# Mutational steps in a minibinder designed against an Actinoplanes adenylate cyclase

Target sequence (possibly a single domain of the enzyme): MQRIEVTEDGFTLTVVEEARYSVFGNEVYPRRTSVTEQPWDDIYRIRLTKVDWWPEEPPRICLEVDLTYGEYFEVTEDAEGFGEAVAEICRQVGVPVPDWTAVPDGGLEIL

Starting minibinder, 81 residues: NEVLRQHGVLIVAGGAVYRVPKWTDEDGNIVALLARDEATGAPVSPEEVAELLREAIRETSSERARRLYERVLRLVLRFLQ

Folding the sequences together gives this model.
């Protein structure tokens, strides 16, 4: 599960990795929560992209966030707060919220 | 729950950019390396990713980027073994 929140200072990405159990019911991987906060000064580019990882599912929309020092994040549209985050980025940049159904194959740069 | 690691590396080397998504297991080991040239979309082999990281380490003026590339290079070399 992912959650994204966009503020005046940047964005916060919360990732919850669920616990995993063996076939005997023993916990082999604990539930983990990680929180990443990224200020706007560290962000180089933001794009809306389409990803098609599964042949029997429609493409998913992703928010691709590239950082100035070579790290990047992808946030899928099923993340909590995705629509609100895209809207807030667009508001801060001063562009209209794009029609996500019309995102081109090469992606759509927002920032 | 399909929690994907939504985390990757942009390698800047030789005037080009390569996008390297990082897919890891629960121990942090890379289990898939699906690198592509950002401009062309051409796939980049894991062996070539290691060479590009070495080139990027030599070229970068950013200490933060160099530390990232060195860490990722260790993971890629382990994946290649």
């Amino acid at each position: 599960m992912q959650r994204i929140e966009v503020t005046e200072d940047g964005f916060t990405l919360t990732v919850v990795e669920e616990a995993r159990y063996s076939v005997f019911g023993n916990e082999v991987y604990p539930r983990r929560t990680s929180v990443t906060e990224q200020p706007w000064d560290d962000i180089y580019r933001i794009r809306l992209t389409k990803v098609d990882w599964w042949p029997e599912e429609p493409p998913r929309i992703c928010l691709e966030v590239d950082l100035t020092y070579g790290e990047y994040f992808e946030v899928t549209e099923d993340a909590e707060g995705f629509g609100e985050a895209v809207a807030e980025i667009c508001r801060q940049v001063g562009v209209p919220v794009p029609d996500w159904t019309a995102v081109p194959d090469g992606g759509l740069e927002i920032l | 729950n399909e929690v994907l690691r939504q985390h990757g590396v942009l390698i800047v080397a030789g005037g080009a950019v390569y996008r390297v998504p990082k897919w890891t297991d629960e121990d942090g080991n890379i289990v898939a390396l699906l690198a592509r040239d950002e401009a062309t979309g051409a796939p980049v082999s894991p062996e070539e990713v290691a060479e590009l990281l070495r080139e990027a380490i030599r070229e970068t003026s950013s200490e933060r980027a160099r530390r990232l590339y060195e860490r990722v290079l260790r993971l890629v070399l382990r994946f290649l073994q």

The modelled site was formed mostly by target strands and loops, and mixed aromatic residues (Y29, W53, Y69, Y72) with acidic (D42, E64, D66) and basic ones (R20, R45, R47). The binder met it with its strands, a loop or two and its second helix. All structures and outcomes here were computed, and no affinity was measured. Each step was compared with the parent sequence, meaning the best design up to that point.

## 1. V3A+E38W

Binder V3 only grazed target E17, while the binder's loop residue E38 formed salt bridges with target R45 and R47, close to the like-charged target D66. The pair was predicted to be strongly deleterious, and no reliable binding pose emerged. Removing an acid from beside the arginines is the likelier cause, although V3A was not tested alone.

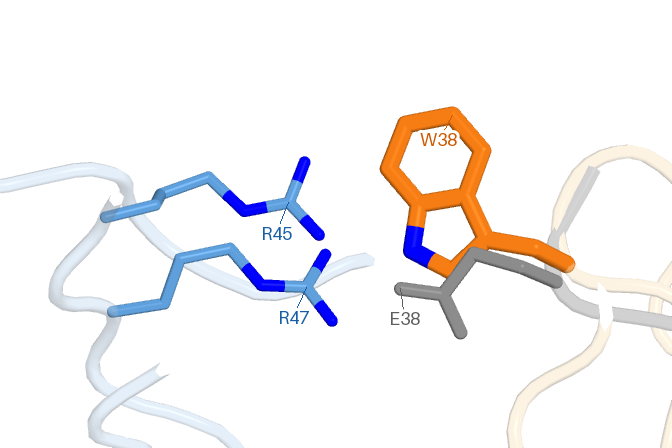
E38W near target R45 and R47, with the old side chain in gray, the new one in orange and target residues in blue. In every panel, a dashed line is a polar contact in that particular model; only those that persist from model to model count as bonds in the text.

## 2. R5Y

R5, on the binder's first strand, had no persistent contact with the target. Its replacement was predicted to be neutral and was not kept. The tyrosine just brushed target F73 and E74; binder L4 gained packing on target Q2, while binder W23 lost it on target W53. Position 5 appeared peripheral.

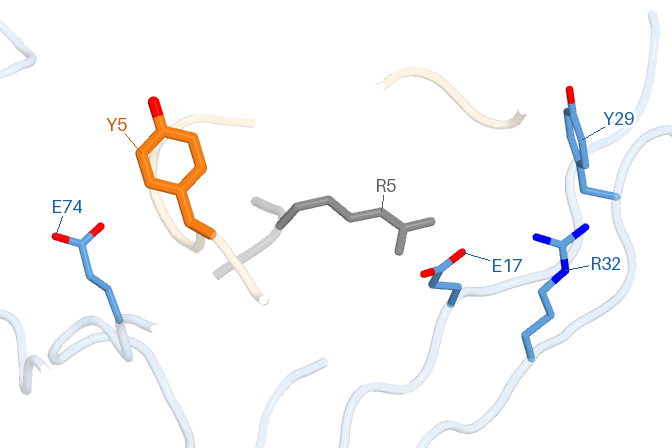
R5Y with target E17, Y29, R32 and E74.

## 3. G8P+E26D+E38Q

Binder G8 made a main-chain hydrogen bond with target Y72. Binder E26 paired with target R20 and lay against Y29, and binder E38 bridged to target R45 and R47. This variant came out far behind in the prediction and could not be placed with confidence. Each mutation was suspect: proline lacks the amide hydrogen used in strand pairing, aspartate has a shorter reach than glutamate, and glutamine carries no charge.

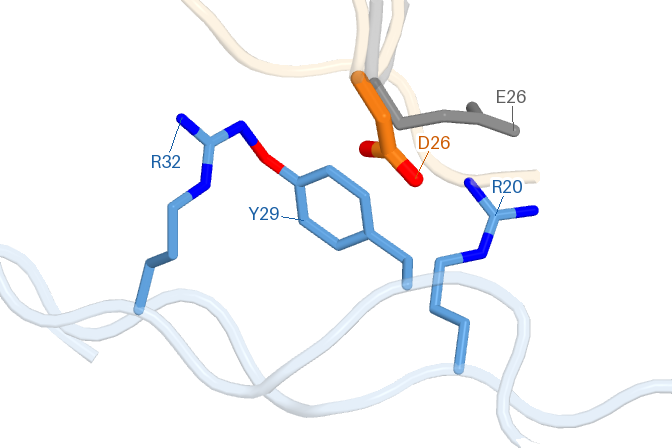
E26D laid onto the parent's pose, with target R20, Y29 and R32.

## 4. N1R+R19N+E26Y

Binder N1 made no lasting contact, and E26 touched target R20 and Y29. R19, on the binder's second strand, packed against target Y72 and formed salt bridges with E64 and D66, despite the nearby target R45 and R47. The variant ranked lower, with an uncertain pose. Neither asparagine nor tyrosine can form a salt bridge, which probably mattered, but their separate costs were unresolved.

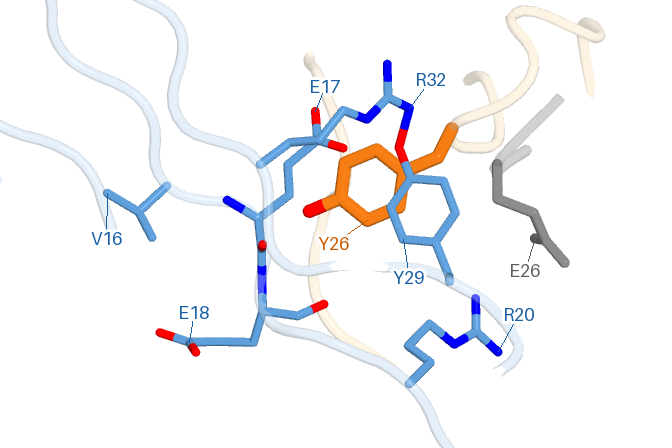
E26Y laid onto the parent's pose, with target residues including E17, R20, Y29 and R32.

## 5. V20A+P21K

V20 and P21, neighbours on the binder's second strand, both made only glancing contact with target Y72. The predicted effect was positive, and the variant became the parent sequence.

The pose shifted. The backbone of binder A20 hydrogen-bonded to target Y72, and binder K21 packed on target W53 and E74, forming a salt bridge with the latter. Binder L34 also reached target W53, while binder Q6 lost its main-chain bond to target E74 and binder H7 left target F73. Lysine plausibly suited this spot because its hydrocarbon stem can lie on a ring while its tip meets an acid, though the credit belongs to the pair.

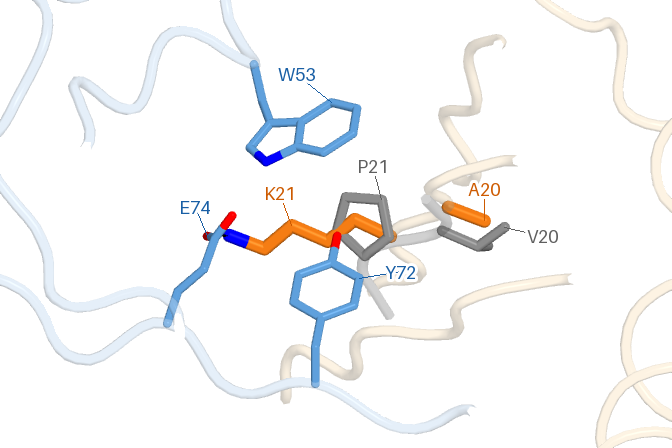
V20A+P21K with target W53, Y72 and E74.

## 6. G8F

Binder G8 still paired with the backbone of target Y72. Phenylalanine here was predicted to be highly damaging, leaving no credible pose. As a lone mutation, it showed that this position mattered in its own right. The close approach of the strands probably left no room for a ring.

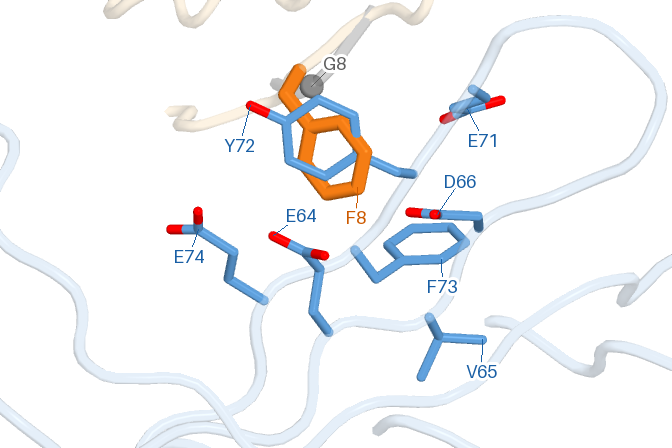
G8F laid onto the parent's pose, with the target's E64 to D66 and E71 to E74 segments.

## 7. E2L+G8A+E38Y

Binder E2 lightly touched target R20, G8 bonded to the target Y72 backbone, and E38 paired with target R45 and R47. The combination ranked much lower, and the complex was not reliably modelled. Even a methyl group may crowd position 8, but the simultaneous loss of the charge at 38 prevented a firm conclusion.

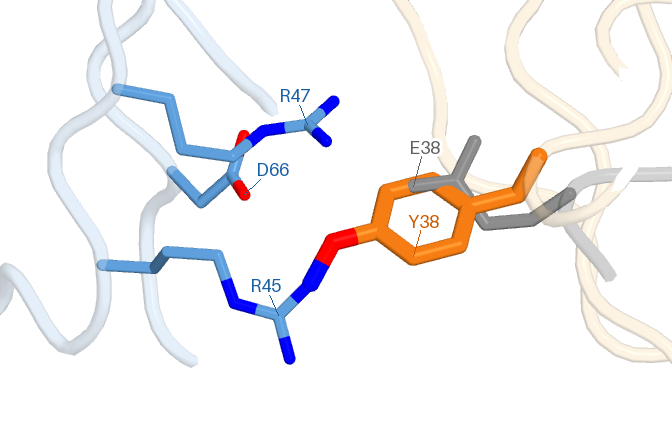
E38Y with target R45, R47 and D66.

## 8. R36E

R36, on the binder's third strand, formed a salt bridge with target D52 and rested on W53. The predicted effect of reversing its charge was strongly negative, and no dependable pose remained. Glutamate would face a like charge at target D52 and lose arginine's favorable contact with the indole ring.

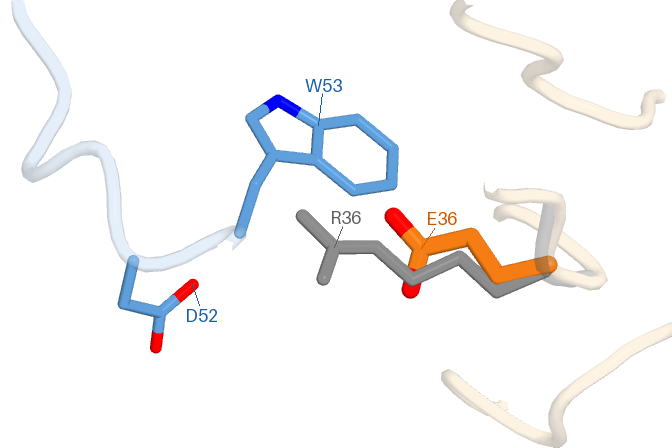
R36E laid onto the parent's pose, with target D52 and W53.

## 9. L34R

L34, also on the binder's third strand, packed against target W53 and W54. Arginine was predicted to be beneficial and was carried forward. It touched the same tryptophans, so the contacts alone did not explain the gain. A cation–π interaction, in which the positive guanidinium group lies over an aromatic ring, is one possibility.

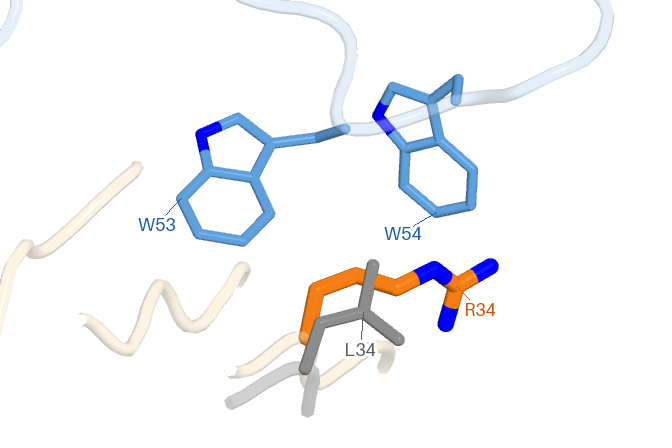
L34R with target W53 and W54.

## 10. H7W+A65I

In this parent, binder H7 had no stable partner, and A65, in the binder's second helix, scarcely reached target Y69. The variant came out behind in the prediction. Yet binder W7 hydrogen-bonded to target E71 and packed on E71 and F73, and binder I65 packed on target Y69. Binder L10 lost its packing on target G70, suggesting that the added bulk disturbed the fit along the strand.

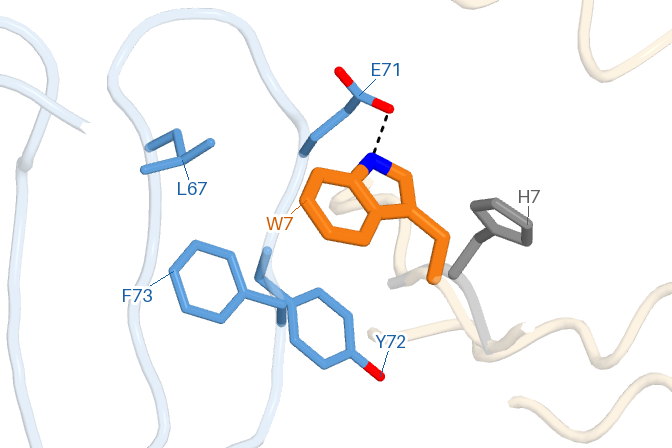
H7W with target L67, E71, Y72 and F73.

## 11. R34V+R64K

Binder R34 lay on target W53 and W54, while R64, in the binder's second helix, formed a salt bridge with target D42 and packed on Y69. Together the mutations were predicted to be severely deleterious.

Binder V34 made no consistent contact, and binder K64 kept target Y69 but lost the salt bridge. Binder R19 and R36 also came away from target W53, and binder A32 from W54. Valine was probably too short to reach the tryptophans, and lysine, despite its charge, did not reproduce arginine's pairing. Either could have dominated.

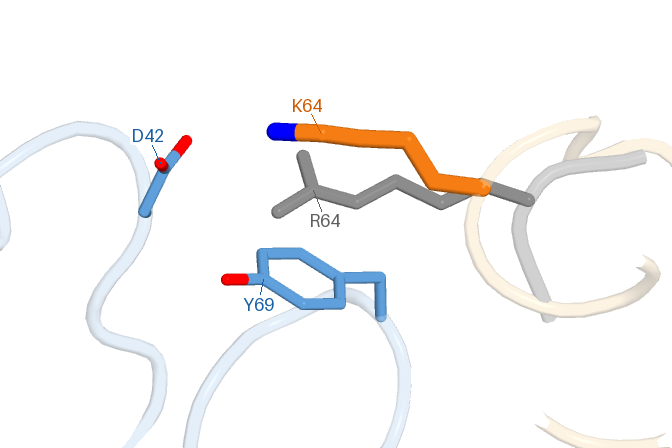
R64K with target D42 and Y69.

## 12. E2P+L4V+V12Y

Binder E2 grazed target R20, and L4 and V12, on the binder's first strand, had no regular contacts. The trio was predicted to be advantageous and became the new parent sequence.

Binder P2 packed on target R20, and binder H7 gained a hydrogen bond to target E71. Binder V4 just reached target E17, as did binder Y12 with target Y44 and G70. Small adjustments may have seated the first strand better, but no single mutation could be credited.

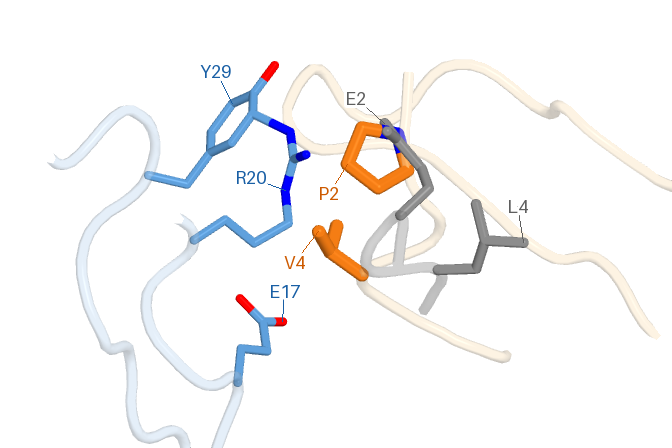
E2P+L4V with target E17, R20 and Y29.

## 13. H7D+R34Y

Binder H7 now hydrogen-bonded to target E71, and binder R34 covered target W53 and W54. This pair ranked far lower and yielded no trustworthy pose. Aspartate would put a negative charge beside target E71, and tyrosine would remove the cation from the tryptophans; either or both may have been responsible.

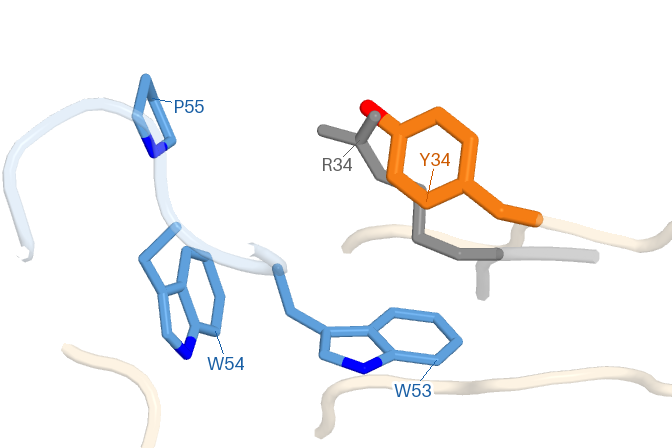
R34Y with target W53, W54 and P55.

## 14. E26P+R36F

Binder E26 packed on target Y29, and binder R36 engaged target D52 and W53. The predicted effect was negative. Binder P26 retained target Y29 and binder F36 retained target W53, but the salt bridge to D52 disappeared. Binder N1 gained a backbone hydrogen bond to target R20, whereas binder P2 left that residue and binder R19 left target W53. Ring packing at 36 apparently could not replace the charge pair, although the proline may have contributed.

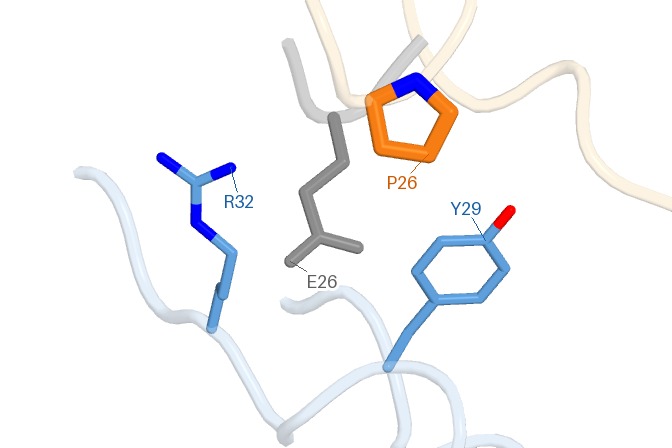
E26P with target Y29 and R32.

## 15. R36G

The parent's R36 still bridged to target D52 and leaned on W53. Glycine came out far behind in the prediction, without a well-defined pose. Since no opposing charge was introduced, the arginine itself seemed to be needed, although glycine may also have loosened the strand.

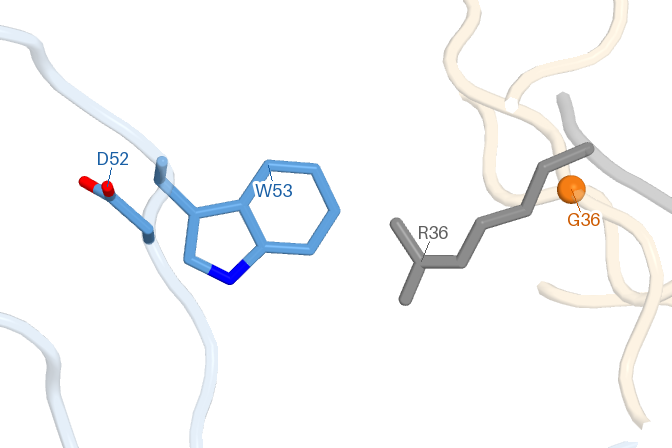
R36G with target D52 and W53.

## 16. N1Q+V4I

Binder N1 had no steady partner, and binder V4 only skimmed target E17. These conservative mutations were predicted to be tolerated, with essentially no change in rank, and the parent sequence was retained. Neither new residue held a contact, consistent with positions at the margin of the interface.

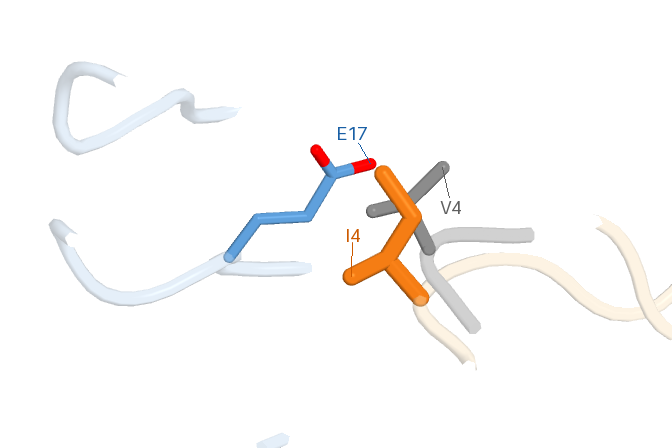
V4I with target E17.

## Resulting design

The best design, from step 12, carried E2P+L4V+V12Y+V20A+P21K+L34R. It ranked far higher than the start, and its interface was predicted with confidence.

Final sequence: NPVVRQHGVLIYAGGAVYRAKKWTDEDGNIVALRARDEATGAPVSPEEVAELLREAIRETSSERARRLYERVLRLVLRFLQ

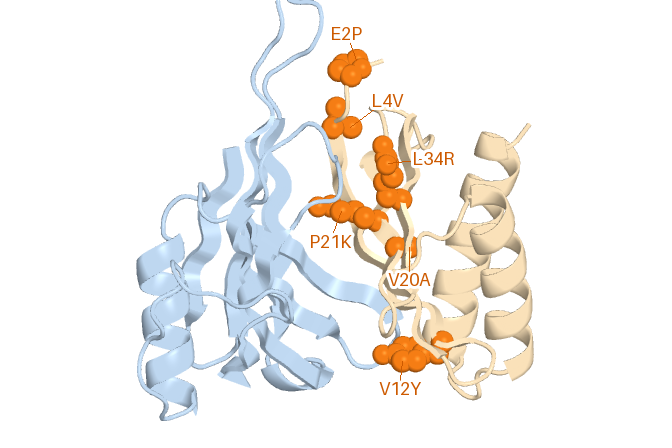
The whole final complex, with the target in pale blue, the binder in pale orange and side chains that differ from the start as orange spheres.

## What the predictions favored

The predictions favored a binder strand paired closely with the target backbone, G8 to target Y72 and L10 to target G70. Glycine was preferred at position 8: phenylalanine alone was highly damaging, and alanine and proline appeared only in variants that ranked far lower.

Around target W53 and W54, long cationic side chains were favored. Single mutations supported binder R34 and R36, the latter also pairing with target D52. Binder K21, introduced with A20, linked target W53 to E74, and binder W23 and A32 completed the packing on the tryptophans.

Elsewhere the favored design matched charges locally: binder R19 with target E64 and D66, binder E38 with target R45 and R47, and binder R64 with target D42. Binder H7 supplied a hydrogen bond to target E71. Evidence for these came only from combined mutations, but every variant that replaced one ranked lower.

The predictions argued against bulk at binder position 8, an acid or glycine at 36, and, less directly, the loss of salt bridges or the addition of large side chains at 7 and 65 together. Binder positions 1, 4 and 5 tolerated some change and appeared to carry little of the interface.